Fitting a minibinder to the helix and strand of an A/B barrel protein

This site asks a binder to cover greasy side chains while accommodating the charges beside them. The target is a stress-response A/B barrel domain-containing protein from Roseivirga, and the site combines a helical surface of mixed hydrophobic and charged residues with a strand whose backbone offers hydrogen bonds. All structures and binding outcomes here are computed, and none has been measured in an assay.

The target sequence: MTGCQANVSDNAATVVSVSEEKRLENPFVHTAYFWFKESATTQQIEDFKESAKRLAEIETVKFFHAGEPAPTTREVIENTYDYAVVFHFKDLEAQEFYQKAPLHIQMIEDHSEIWERVMVTDISNN

The starting binder, 66 residues long: SNYGRWDIFEFPYRGGKLLLIYSRKRERLLIFRVTREGMFPKHPLNVVIESDPRDRSLRIALRALQ

Predicted structure:
Amino acid sequence: MTGCQANVSDNAATVVSVSEEKRLENPFVHTAYFWFKESATTQQIEDFKESAKRLAEIETVKFFHAGEPAPTTREVIENTYDYAVVFHFKDLEAQEFYQKAPLHIQMIEDHSEIWERVMVTDISNN
Amino acid sequence: SNYGRWDIFEFPYRGGKLLLIYSRKRERLLIFRVTREGMFPKHPLNVVIESDPRDRSLRIALRALQ
């Protein structure tokens, strides 16, 4: 019943180390901030957030984080947006690949109707 | 830029530019005003009212909304 292959690897005293994914030491960091229209429904907002999280599946994305503004109140803090997404890329070329990816354009088509404003910052990978 | 499913155009516009994304599948035009302050969706009718009628390339793209 189990005659095929267990014996391929089982006789080796092998420690199999799973490589951990490593974050880039010097990423290109792309951040987008979204303000939603007052008319946006809870369901539309949740659908957008789910679609935005799927952008991390684009092959050049090395790190992804998203969320609402933290509950901080100092005047210098930009906290008037509703949602933000942060991406790490190897370099500008990798970000440009993301920019043109069909999944990214599809997200814009499907969800931009709820956006009032989008603002973007980029940090160089130096 | 042409990605098979979308046609993408940029035009000069008040205080920045317009970015147009036409969806061939849905036959819909999305318009964004882009400035140093960000990207702002625009309704196509407002763009027709505000645009220079002599801008032939922009007028051709806007007519696709018919």

At the start, binder residues Y3, W6, S23, R26, L30 and F32 meet the target's helical surface, from K100 to S112. Binder E37, M39, F40 and P41 meet target W115, R117 and V118. Every substitution is made in the binder, and each design is compared with the current lead, initially this starting sequence.

Q: What does E37→R do in a binder loop?

A: Predicted binding is about the same, so the lead stands. Both residues make a backbone hydrogen bond to target R117. The arginine also brings positive charge close to R117, at no apparent net cost.

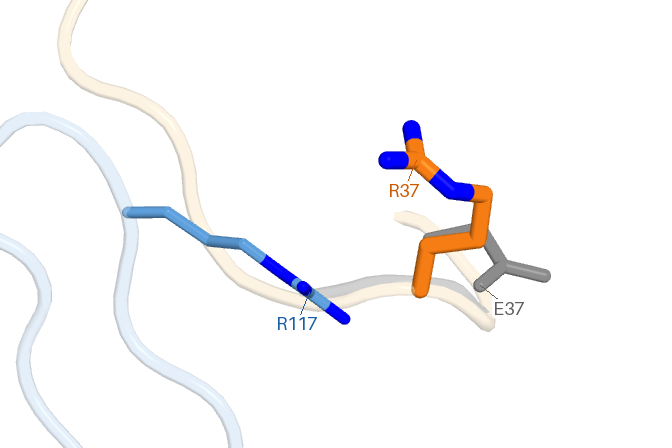
E37→R beside target R117, with the old side chain gray, the new one orange and target residues blue. Each close-up shows one of several predicted models, with close polar atoms joined by dashes; a bond that most other predictions lack is treated as absent in the text.

Q: How does I8→Q/F40→L fare, in the first and fourth strands?

A: This is expected to be a much weaker binder, and it is dropped. In the lead, I8 grazes target I105 and F40 rests on target R117. The variant has no reliable pose, so its contacts cannot be read. Adding polarity near I105 or removing the ring from R117 could be responsible.

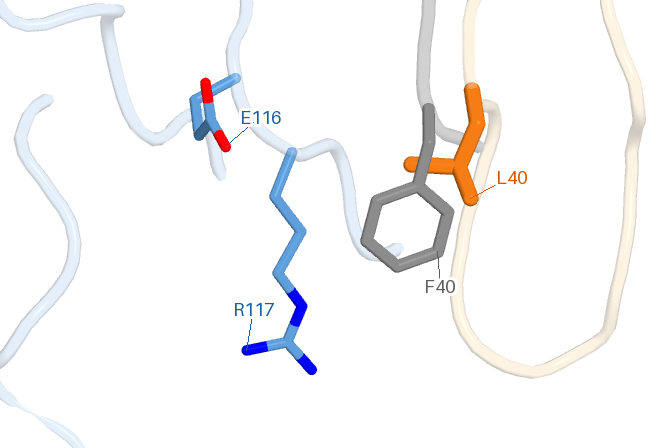
F40→L with target E116 and R117.

Q: What about Y3→L, in the loop near the N-terminus?

A: The prediction hardly moves, and the lead stays. Tyrosine lies against target K100 and I105, whereas leucine finds no lasting contact. That suggests the tyrosine's packing contributes little.

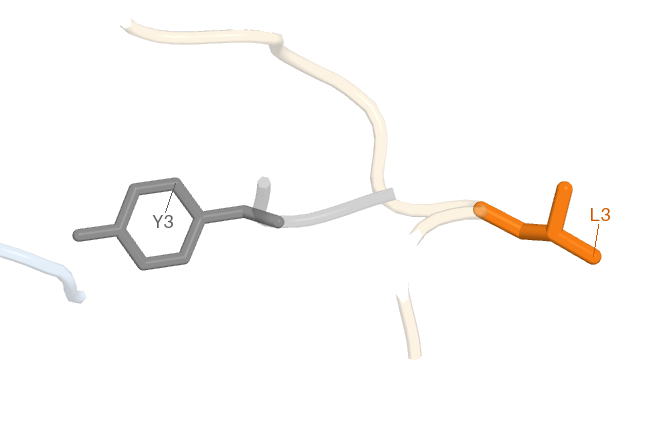
Y3→L, with the old binder laid onto the new pose and no target residue close enough to draw.

Q: What happens with Y3→H/I21→H, the latter in the second strand?

A: A much weaker binder is expected, and the pair is discarded. I21 lightly brushes target I105 and I108 in the lead, but the variant cannot be placed with confidence. Since position 3 tolerates losing its contacts, a polar ring beside those isoleucines is the likelier problem, though neither substitution is tested alone.

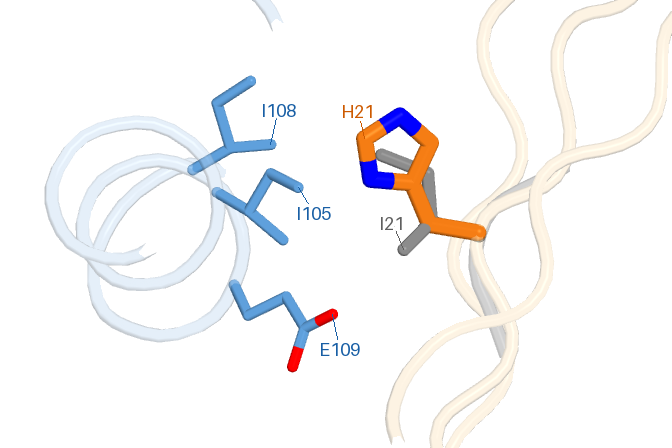
I21→H with target I105, I108 and E109.

Q: And Y3→I/R26→K, both in loops?

A: Expected binding is essentially unchanged, as is the lead. Isoleucine takes over the packing on target K100 and I105. Lysine still lies against target E109 and forms a salt bridge with D110, but lacks arginine's bridge to E109.

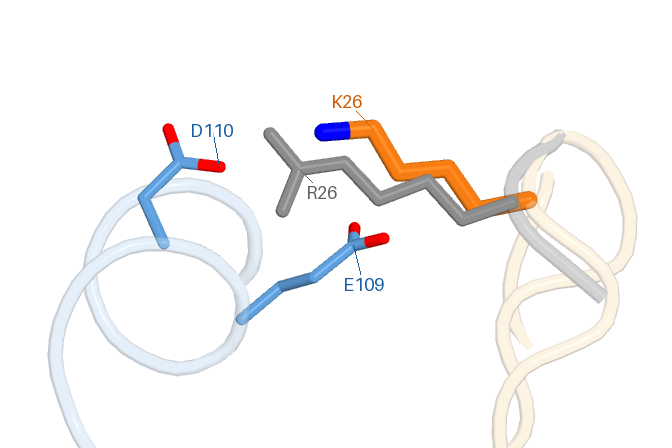
R26→K with target E109 and D110.

Q: What does R59→E do in the binder's helix?

A: It is expected to make a much stronger binder, and becomes the current lead. Neither residue holds a steady contact with the target, although binder I8 now settles against target I105. The charge reversal may act indirectly, through the fold or overall charge of this arginine-rich binder. Direct contacts do not explain it.

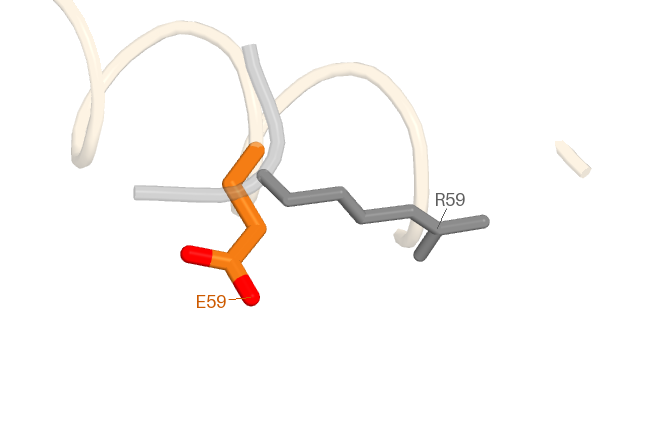
R59→E, with no target residue close enough to draw.

Q: With E59 in place, how does Y3→D/E37→R do?

A: This design is expected to be a stronger binder, and both substitutions are carried forward. Position 3 gives up its packing on target K100, and binder R5 loses a hydrogen bond to target Q106. R37 keeps the backbone bond to target R117, with like charges again close together. These contacts do not account for the gain. E37→R made little difference earlier, but on another background, so neither substitution can take the credit.

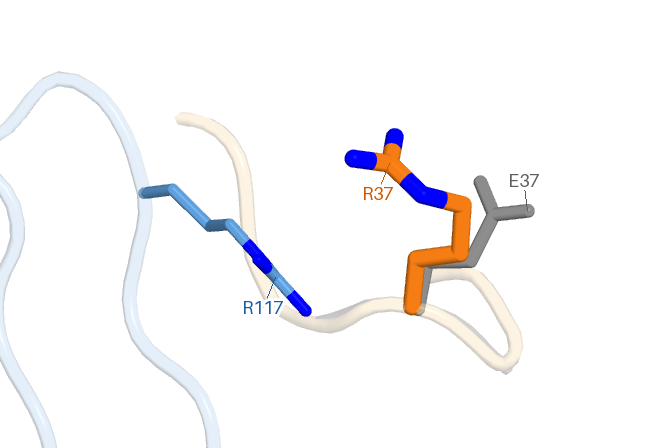
E37→R with target R117.

Q: What follows from S23→T in the second strand?

A: The expectation is a weaker binder, so serine stays. Both hydroxyls hydrogen bond to target E109, and threonine also presses against it. Its extra methyl group may crowd a spot that suits something smaller.

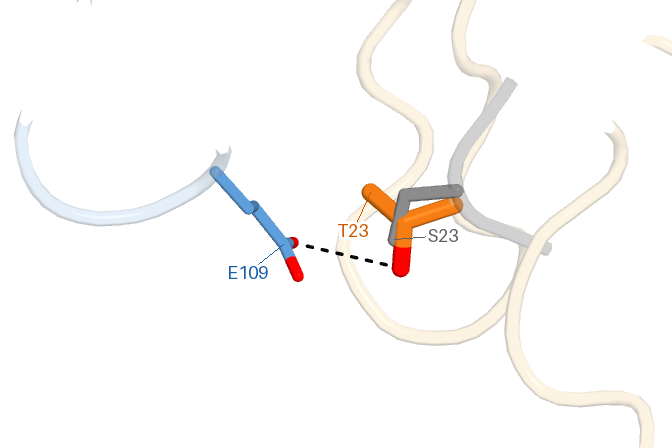
S23→T with target E109.

Q: How does W6→M/I8→M fare in the first strand?

A: It is expected to be a far weaker binder and is set aside. W6 covers target P102, I105 and Q106 and hydrogen bonds to E109. M6 only packs against I105 and E109, while M8 preserves the contact with I105. Losing tryptophan's broad ring and its NH donor is a plausible cause, although position 8 changes too.

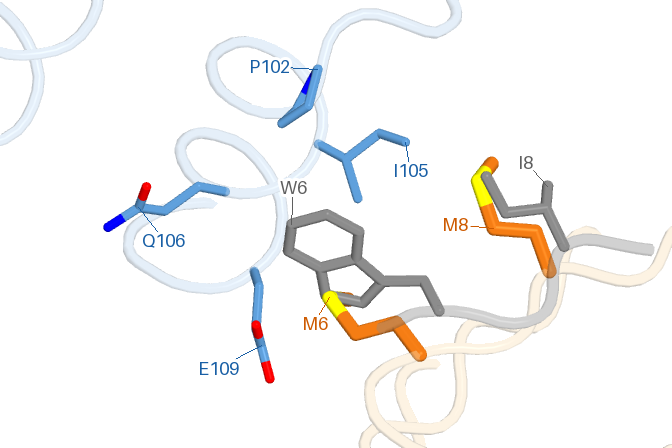
W6→M/I8→M with target P102, I105, Q106 and E109.

Q: What about W6→F/F40→Q, one at each end of the site?

A: Predicted binding falls sharply, and the lead is kept. Like methionine, F6 touches target I105 and E109 but misses P102, Q106 and the hydrogen bond. Q40 leaves target R117 and only skims E116. Either loss could matter, since an aromatic ring is well suited to lying against arginine.

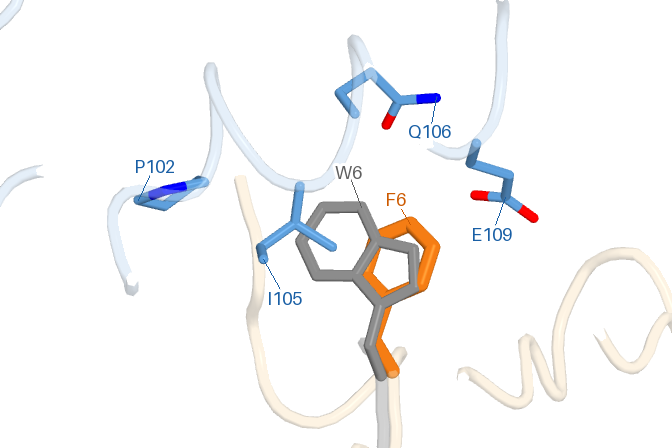
W6→F with target P102, I105, Q106 and E109.

Q: What does R37→Y do?

A: It is expected to bind about as well as the lead, and is not adopted. The backbone bond to target R117 survives and the clash of like charges goes away, which suggests that repulsion costs little.

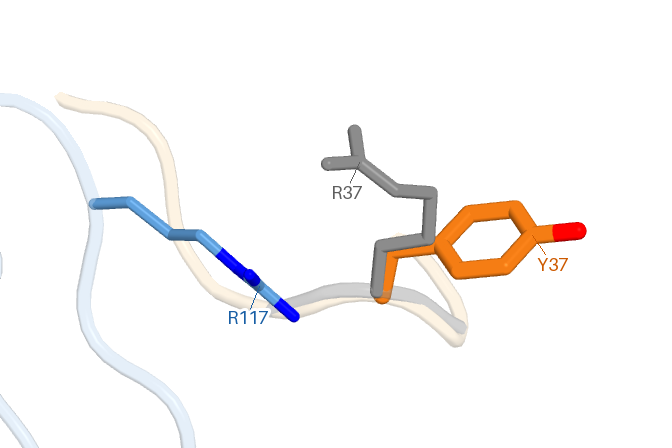
R37→Y with target R117.

Q: And N2→L/R26→H, in two loops?

A: No real change in binding is predicted, so the lead holds. N2 only grazes target K100, P102 and I105, while leucine packs against K100 and I105. Histidine replaces the salt bridges to target E109 and D110 with a hydrogen bond to E109. A gain may offset a loss, or both may be minor.

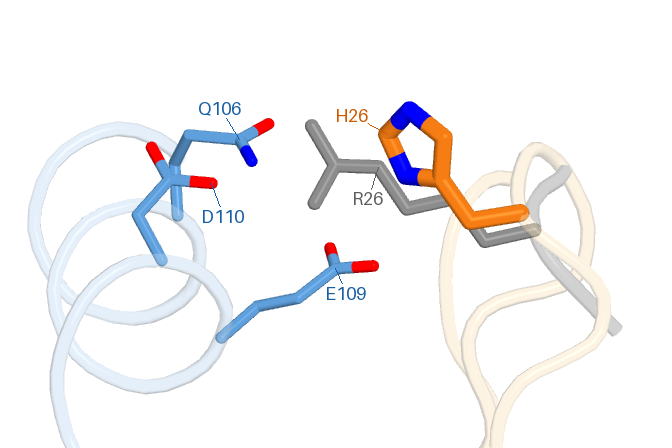
R26→H with target Q106, E109 and D110.

Q: What happens with D3→Y/F40→M?

A: A weaker binder is expected, and neither substitution is kept. The restored tyrosine touches target P102, where aspartate has no steady partner, and methionine still lies on target R117. A flexible chain may cover arginine less well than a ring, but the loss could equally come from removing D3.

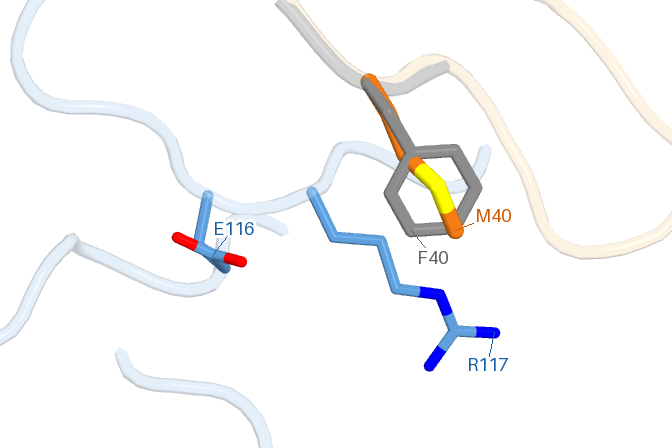
F40→M with target E116 and R117.

Q: How does E50→P fare in a later loop?

A: The binder is expected to be neither stronger nor weaker, and E50 remains. Neither residue engages the target consistently, and the loop seems to accept proline's rigidity.

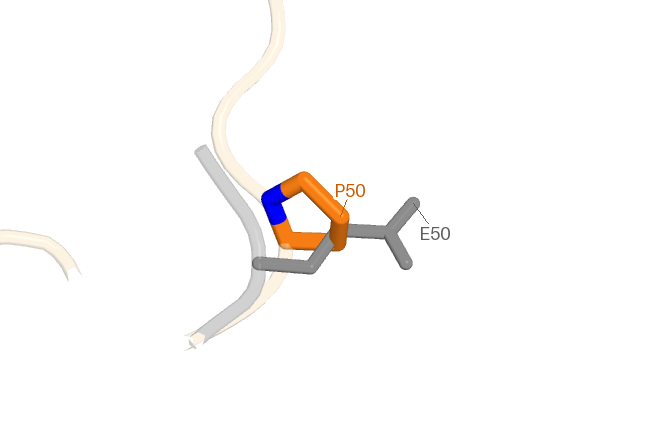
E50→P, with no target residue close enough to draw.

Q: What about L30→F in the third strand?

A: Predicted binding stays level, leaving the lead in place. Both side chains pack against target E109, and the larger ring finds no new partner.

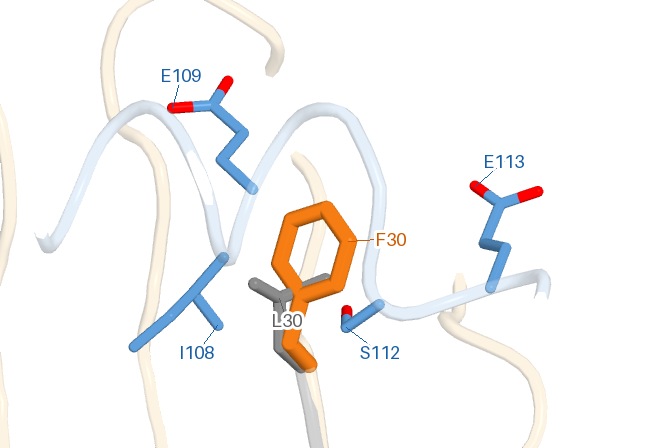
L30→F with target I108, E109, S112 and E113.

Q: What does R37→F do?

A: This is expected to be a much weaker binder, so it is dropped. The backbone bond to target R117 persists and the like charge is gone, just as with tyrosine. The contacts do not explain why two such similar rings fare so differently.

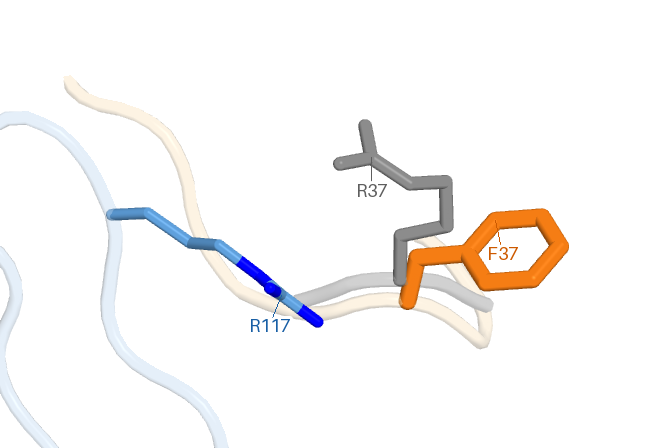
R37→F with target R117.

Q: And R37→D?

A: Expected binding is much the same, and R37 stays. Aspartate keeps the backbone bond to target R117 but forms no salt bridge with it. Charge at this position appears to matter little.

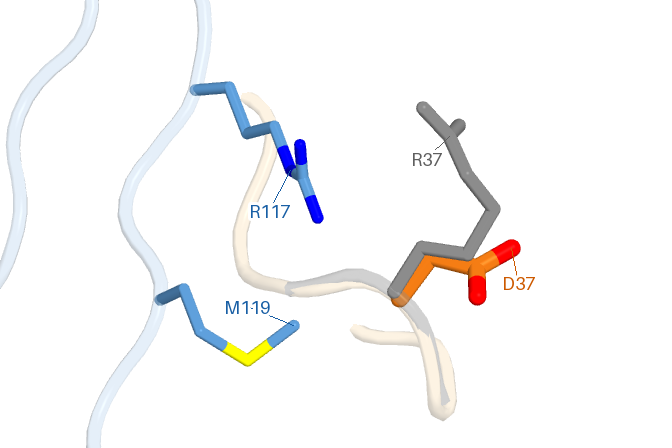
R37→D with target R117 and M119.

The best design overall carries Y3→D/E37→R/R59→E. It has a confidently modelled interface and is expected to be a much stronger binder than the start, although none of its new side chains packs steadily on the target.

The final sequence: SNDGRWDIFEFPYRGGKLLLIYSRKRERLLIFRVTRRGMFPKHPLNVVIESDPRDRSLEIALRALQ

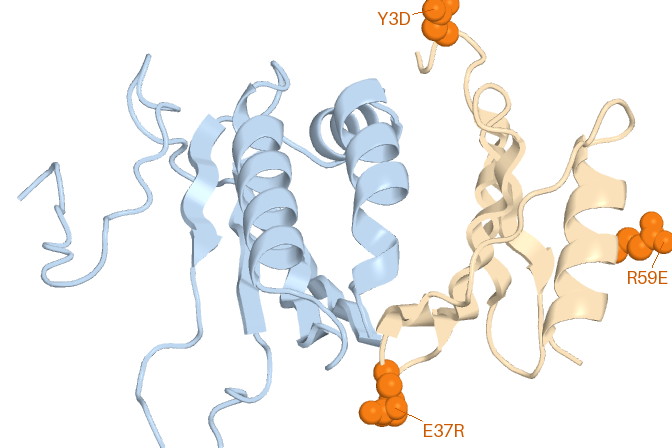
The final complex, with the target pale blue, the binder pale orange and side chains that differ from the start as orange spheres.

On the target's helical surface, the predictions favor tryptophan at binder position 6, spanning P102, I105 and Q106 and bonding to E109. They favor serine over threonine at 23, also bonding to E109, and hydrophobic residues at 8 and 21. Binder R26 pairs with E109 and D110, though designs with lysine or histidine hold up, and position 30 accepts leucine or phenylalanine.

Along the target's strand, they favor phenylalanine at binder position 40, against R117. Position 37 bonds through its backbone and accepts either charge or tyrosine, but phenylalanine is best avoided. Binder F32 covers target I108 and S112, M39 and P41 meet W115, and M39 pairs its backbone with V118. These three are never varied, so their value is inferred from contacts alone.

The predictions discourage replacing W6 or F40 and putting polar residues at 8 or 21, although all that evidence comes from paired substitutions. Outside the contact surface, they strongly favor glutamate over arginine at 59, and they favor D3 together with R37.